Student: The target is a CinA C-terminal domain-containing protein from an unclassified Porphyromonas.

Its sequence is: MEELIERIHTLCLKTKLTLATAESCTGGRLASLLTSISGASNVFRSGVIAYSADCKTSLLGVSADLITKHTVVSSEVAEAMACGVTQLIKADIGLATTGIAGPTGGTKQTPVGSVWIALNYREKTSSRLLHLSGNRAEIIEQTCHELLTELRQMLQTLADE

The starting nanobody, numbered sequentially, is: QVQLVETGGGLVQPGGSLRLSCTASGFISNVFNVTWYRQAPGKQRELVAVIFIKFGITNYTDSVRGRFTISRDNTKNMVYLQMNSLKPEDTAVYYCNVDNNSSWGQGTQVTVSS

The two are predicted to dock like this:
Amino acid sequence: MEELIERIHTLCLKTKLTLATAESCTGGRLASLLTSISGASNVFRSGVIAYSADCKTSLLGVSADLITKHTVVSSEVAEAMACGVTQLIKADIGLATTGIAGPTGGTKQTPVGSVWIALNYREKTSSRLLHLSGNRAEIIEQTCHELLTELRQMLQTLADE
Amino acid sequence: QVQLVETGGGLVQPGGSLRLSCTASGFISNVFNVTWYRQAPGKQRELVAVIFIKFGITNYTDSVRGRFTISRDNTKNMVYLQMNSLKPEDTAVYYCNVDNNSSWGQGTQVTVSS
């Protein structure tokens, strides 16, 4: 993890890109990881913990209709969170997490460990559904690791071109 | 569950060209990247090219840079690897992968020989 965070920091400085986070199920862990290194303020601008559904609307501008239609555990809501935080914070990249960390709150359709991650860059958004195993802390940590791994790979691609 | 099928391999002379296709059986709208890998006999599988689907950004391993081009179809269910100026060292089985999944398809054989 520490090596991954150091690499992301270096790549963000090289590409002159800034980060913002929109967290639900990770509860601030993603922001905590991104700020765990000295000089993080050069790269990380801010994060929002939009833990309840209505706060996703009031803080990040996620449409209440999107939440009703798709639920908070959806690509649509995750992507709207990433886009909303990018615009709110005026960062270059927005990162979002929303899902079921457990041990409760799962259904047969959306079991514990179902987590959407999203990344917004230049008004376009990628997302992916994770199918994670383990206890609550492990699911949260794995969610952060997966999203940060995608961020590092994208930043490396941008840095090489 | 997205399944990918590699096609377009074959036998080609040095300096020739081939176009590989990675065809998705479902939507690729909820993935970050598609990557081409290759594996020569007795060697480890190596990354060749990557495309970030929504962002359209790409990268290549140094040995293929300027010769190979990764791209996607406007229909968003196909990814291509255009291989130009082929060399004998490009001989390998080529695989495509979504978000660096641990599961692999059968691949498509590329053989560069005179």

All structures and binding changes here are computed rather than measured, reflecting how a model rates each variant's interface.

What does the binder swap V31Y do?

Tutor: V31, in CDR1, forms a backbone-to-backbone hydrogen bond with target S127. The swap is predicted to be severely damaging. Y31 only grazes target S126, and neighboring binder N30 loses its contacts with target W116 and S127. The large ring probably shifts the loop away from this target strand.

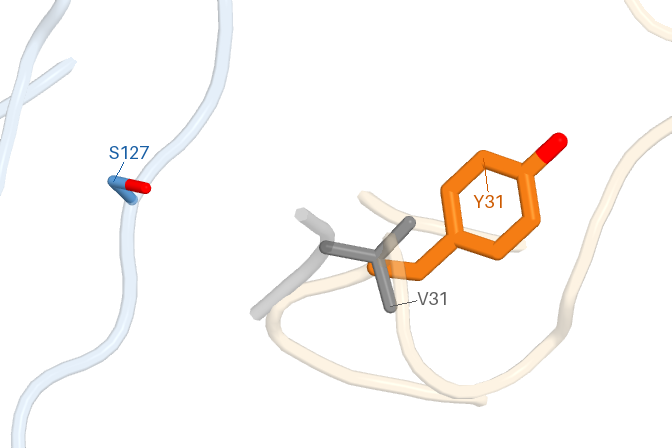
V31Y is shown beside target S127, with the old side chain gray, the new one orange and the target blue. Each close-up shows one of several predicted models, with close polar atoms joined by dashes; some don't hold up in repeat predictions, and the text doesn't count them.

Student: What about N30D, next door?

Tutor: N30 rests against target W116 and hydrogen-bonds to S127. This mutant is computed to be unfavorable. D30 hardly reaches target S127 and R128, and the backbone bond from binder V31 disappears. Aspartate has asparagine's shape, but its charged side chain cannot donate a hydrogen bond, which may matter here.

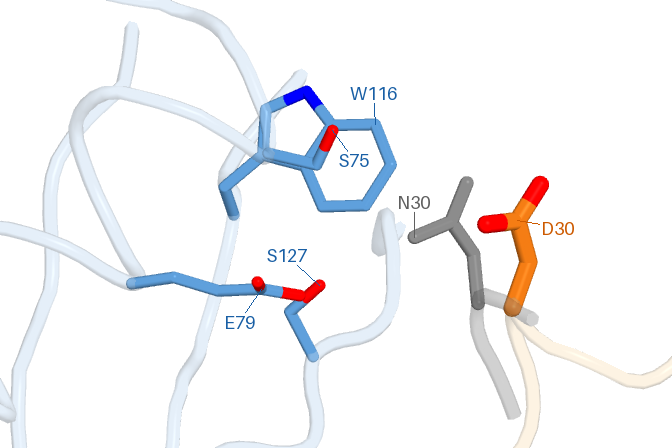
N30D is shown with target W116 and S127.

Student: And N30S together with V31G?

Tutor: These replace the residues holding CDR1 against target W116 and S127. The pair is predicted to be very damaging. S30 only brushes S127, while the G31 backbone bonds to target S126. Lost packing and a floppier loop could both contribute.

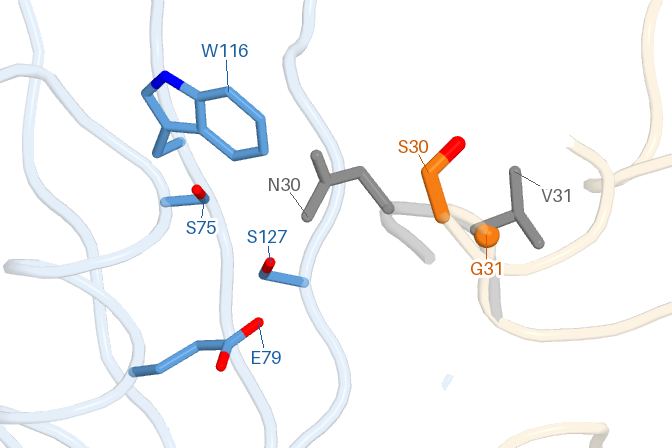
N30S and V31G appear near target W116 and S127.

Student: How does K54G fare in CDR2?

Tutor: K54 lies against target T125 and S126. Glycine is computed to be strongly unfavorable, and the binder can no longer be placed reliably. Removing the side chain presumably costs packing on the strand and loosens the loop.

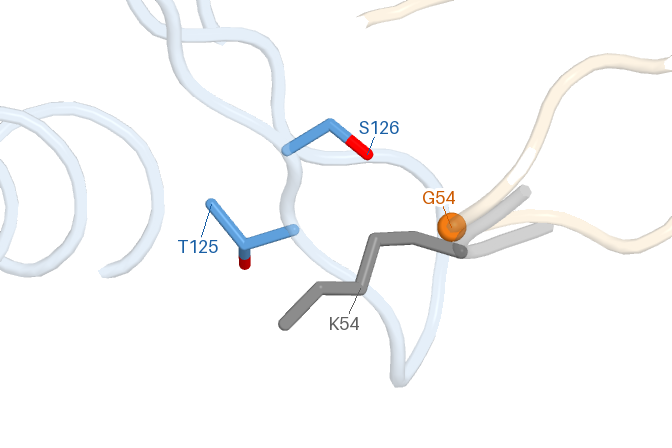
K54G is shown with target T125 and S126.

Student: What happens with N100Y in CDR3?

Tutor: N100 hydrogen-bonds to target Q153. The swap is predicted to be tolerated, with essentially no change, so the starting sequence remains the working design. Y100 leans on Q153 instead, while binder N59 stops packing against target T157. The gains and losses may simply cancel.

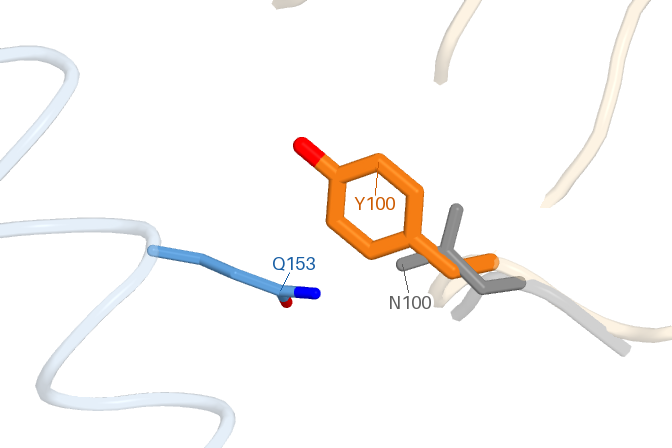
N100Y appears beside target Q153.

Student: What about I57K?

Tutor: I57, in CDR2, sits against T157 and L158 on a target helix. Lysine there is predicted to be highly damaging. No dependable binding arrangement emerges, plausibly because a charged, flexible chain suits this largely nonpolar patch poorly.

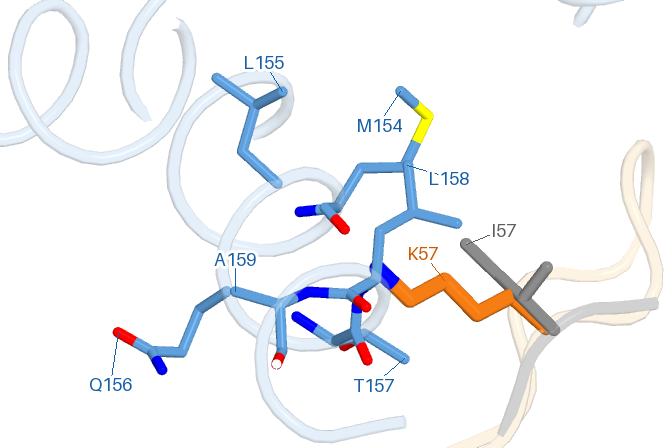
I57K is laid onto the working design's pose near target T157 and L158.

Student: What does F32L do?

Tutor: F32, in CDR1, nestles among target I117, L119, S126, S127, R128 and E150, between the strands and the helix. The mutant is computed to be very unfavorable. Leucine keeps most of those neighbors but misses I117, and binder V31 loses its backbone bond to S127. The pocket seems to need the ring's reach and shape as well as its hydrophobicity.

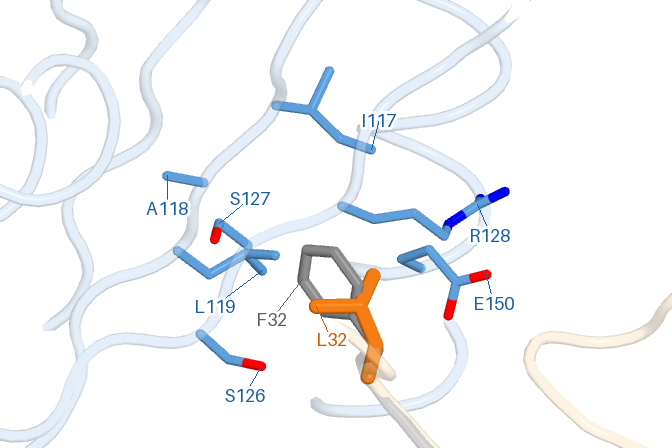
F32L is shown among target I117, L119, S126, R128 and E150.

Student: And F32Y with N100I?

Tutor: F32 fills that pocket, and N100 bonds to target Q153. Together the swaps are predicted to be severely damaging, leaving the binder's position uncertain. Burying tyrosine's hydroxyl without a partner could be costly, though this mutant cannot separate that from the effect of N100I.

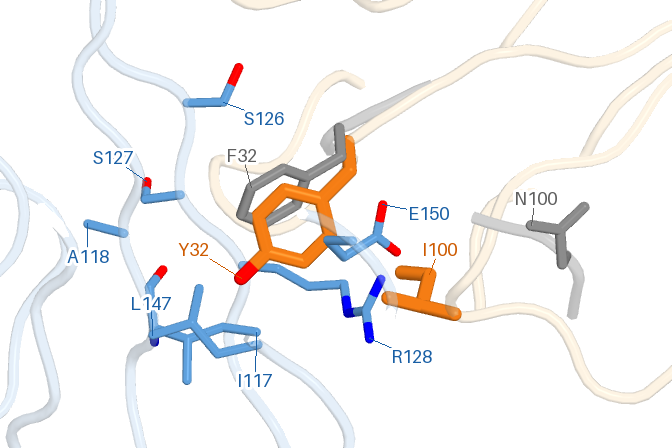
F32Y and N100I are laid onto the working design's pose, with target I117, S126, R128 and E150.

Student: How about D99N?

Tutor: D99, in CDR3, forms a salt bridge with target R128 but also lies near the like-charged E150. Neutralizing it is computed to be unfavorable. N99 still rests on R128, but the salt bridge goes, as does binder V31's backbone bond to S127. The attraction to R128 apparently outweighs any repulsion from E150.

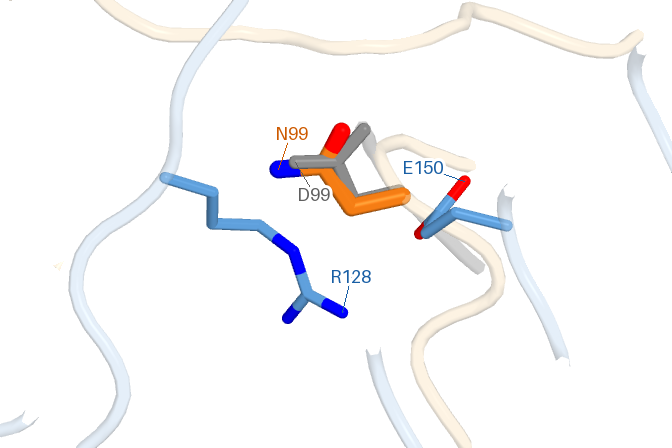
D99N appears with target R128 and E150.

Student: What comes of N33R?

Tutor: N33, in CDR1, hydrogen-bonds to target E150. This swap is predicted to be advantageous and enters the working design. R33 forms a salt bridge with E150 and lies along target Q153, although binder N100 loses its bond to Q153. Arginine's length and positive charge probably suit this acidic spot on the helix.

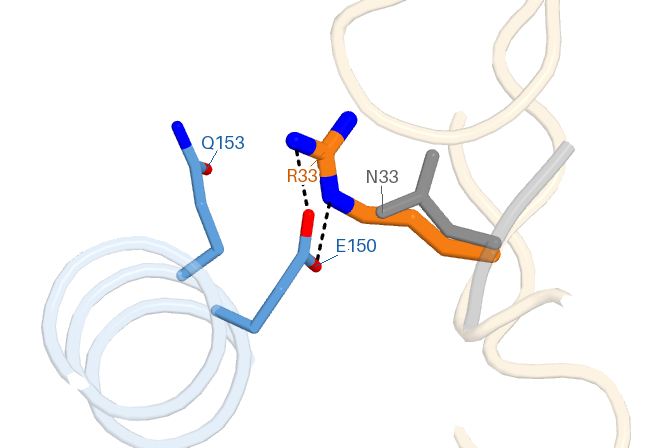
N33R is shown with target E150 and Q153.

Student: From there, what about R33I with N100D?

Tutor: R33 has those contacts with E150 and Q153, while N100 now only skims target E146, T149 and E150. The combination is computed to be strongly unfavorable, with no trustworthy placement of the binder. It removes a positive charge and adds a negative one beside target glutamates, so either swap could hurt.

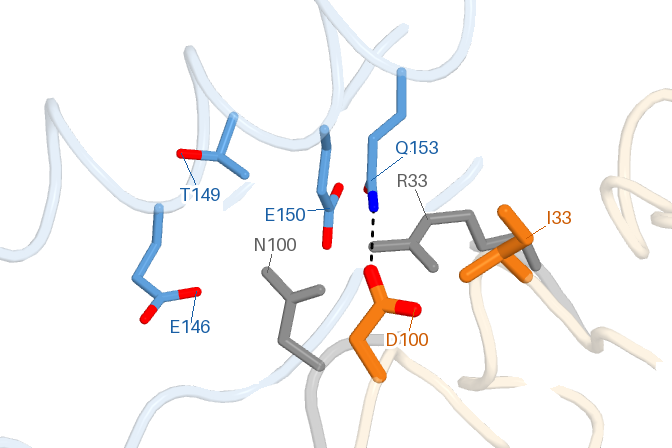
R33I and N100D appear with target E146, T149, E150 and Q153.

Student: And N59L with D99N?

Tutor: N59, in CDR2, touches target T157 and hydrogen-bonds to D160, and D99 pairs with target R128. This mutant is predicted to be very damaging, and its contacts cannot be read reliably. D99N already costs something alone in the starting design. Leucine's inability to bond to D160 may add to that.

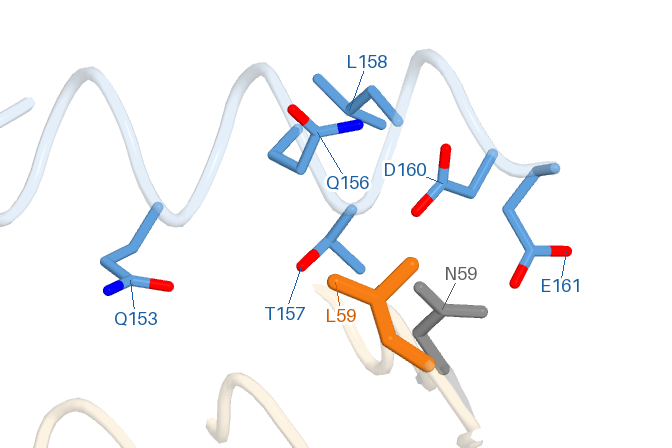
N59L is laid onto the working design's pose near target T157, D160 and E161.

Student: What if F32Y comes with T58V?

Tutor: F32 occupies its pocket by target I117 and L119, whereas T58, in CDR2, scarcely meets target T157 and E161. The pair is computed to be highly unfavorable, again without a convincing bound arrangement. Both mutants carrying F32Y behave this way, which casts suspicion on the hydroxyl, but neither isolates it.

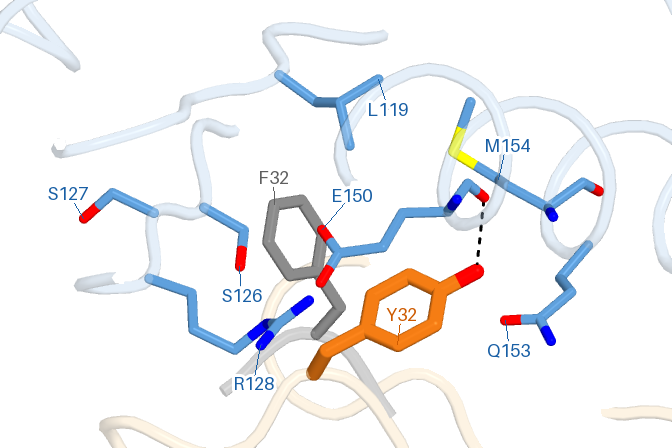
F32Y is shown among target L119, S126, R128, E150 and M154.

Student: How does R33N with F52D turn out?

Tutor: R33 pairs with target E150, and F52, in CDR2, covers Q153, M154 and T157 on the same helix. These swaps are predicted to be severely damaging, and the model cannot settle on a complex. Since R33N merely restores the starting residue, F52D is the likely main cause: it puts a small, charged group where a ring shields methionine.

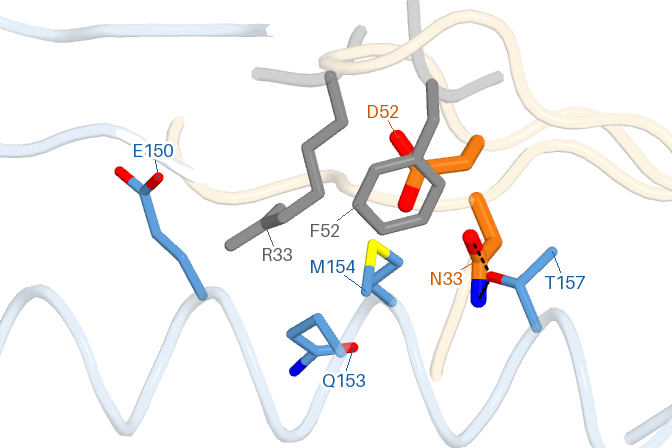
R33N and F52D appear with target E150, Q153, M154 and T157.

Student: What about F52Y with F55S?

Tutor: F52 covers that helix face, while F55, also in CDR2, contacts target L119, Y121, K124, S126 and M154. The result is computed to be very unfavorable, with the binding geometry unresolved. Serine probably leaves a hydrophobic hollow unfilled, though the added hydroxyl at position 52 may also count.

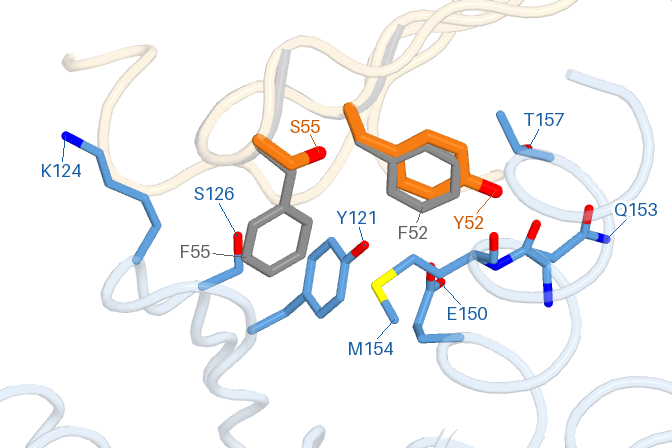
F52Y and F55S are laid onto the working design's pose near target Y121, K124, S126, M154 and T157.

Student: And F52W alone?

Tutor: Again the old ring lies on target Q153, M154 and T157. Tryptophan is computed to be favorable and joins R33 in the working design. W52 keeps those contacts and adds a hydrogen bond to T157. Its indole offers a broad aromatic face plus an NH donor, which likely suits this partly polar surface.

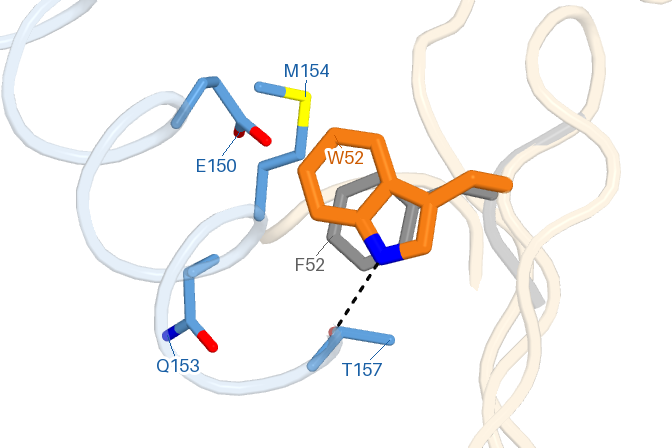
F52W is shown with target Q153, M154 and T157.

Student: What do V31T and I57A do together?

Tutor: In the working design, V31's backbone now bonds to target S126, and I57 still sits on target T157 and L158. The mutant is predicted to be strongly damaging. T31 regains the backbone bond with target S127, but A57 only brushes T157, L158 and E161, and binder F55 loses a contact with target T125. Alanine may be too short to cover the helix, though V31T could share the blame.

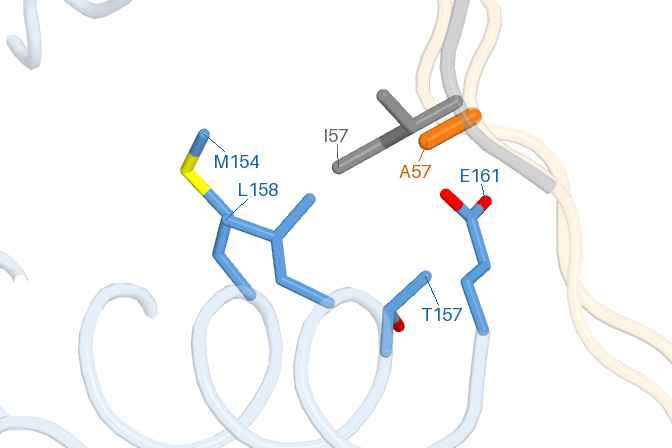
I57A appears near target T157, L158 and E161.

Student: How about K54H with N59G?

Tutor: K54 lies against target T125 and S126, and N59 touches target T157 and bonds to D160. The pair is predicted to be advantageous, so both enter the working design. H54 keeps the S126 contact, while G59 only grazes T157 and E161. Elsewhere, binder I57 gains packing against target Y121, and the binder's framework engages target E161 through a backbone hydrogen bond from Y60 and a salt bridge from R65. Glycine might let the framework approach more closely, but neither swap can be credited alone.

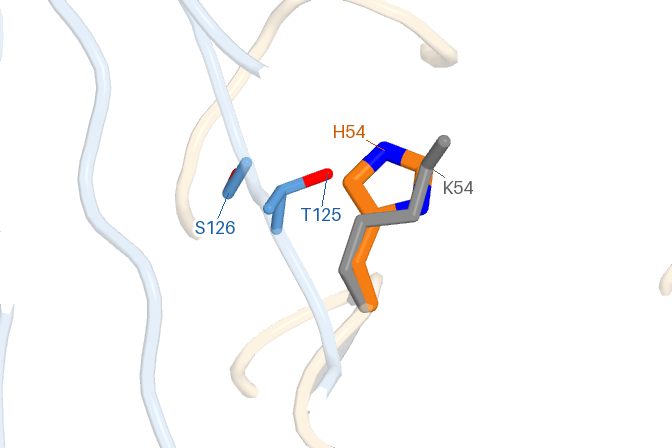
K54H is shown with target T125 and S126.

Student: Which design comes out best overall?

Tutor: The one carrying N33R, F52W, K54H and N59G. It is computed to be far more favorable than the start, and its interface is modelled with confidence.

Its sequence is: QVQLVETGGGLVQPGGSLRLSCTASGFISNVFRVTWYRQAPGKQRELVAVIWIHFGITGYTDSVRGRFTISRDNTKNMVYLQMNSLKPEDTAVYYCNVDNNSSWGQGTQVTVSS

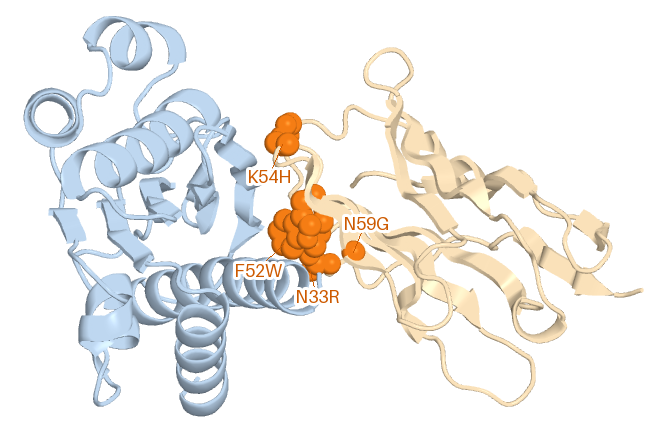
The whole final complex shows the target in pale blue and the binder in pale orange, with side chains that differ from the start as orange spheres.

Student: So what does this target want from a binder?

Tutor: The predictions favor a hydrophobic core spanning the target's strands and helix. Binder F32 reaches toward target I117 and L119, F55 lies by Y121 and M154, and I57 covers T157 and L158. At binder position 52 they favor tryptophan, which both packs against the helix and hydrogen-bonds to it.

Around that core they favor complementary charges: binder R33 against target E150, D99 against target R128 and, in the best design, R65 against target E161. Binder N30 and V31 are best kept along the strand. H54 with G59 is favored as a pair, and position 100 has room for tyrosine without a predicted gain.

The predictions argue against shrinking the core side chains, putting charge at positions 52 or 57, adding a bulky ring at 31, stripping the side chain from 54 or neutralizing D99. Tyrosine at 32 also looks risky, although that evidence comes only from paired swaps.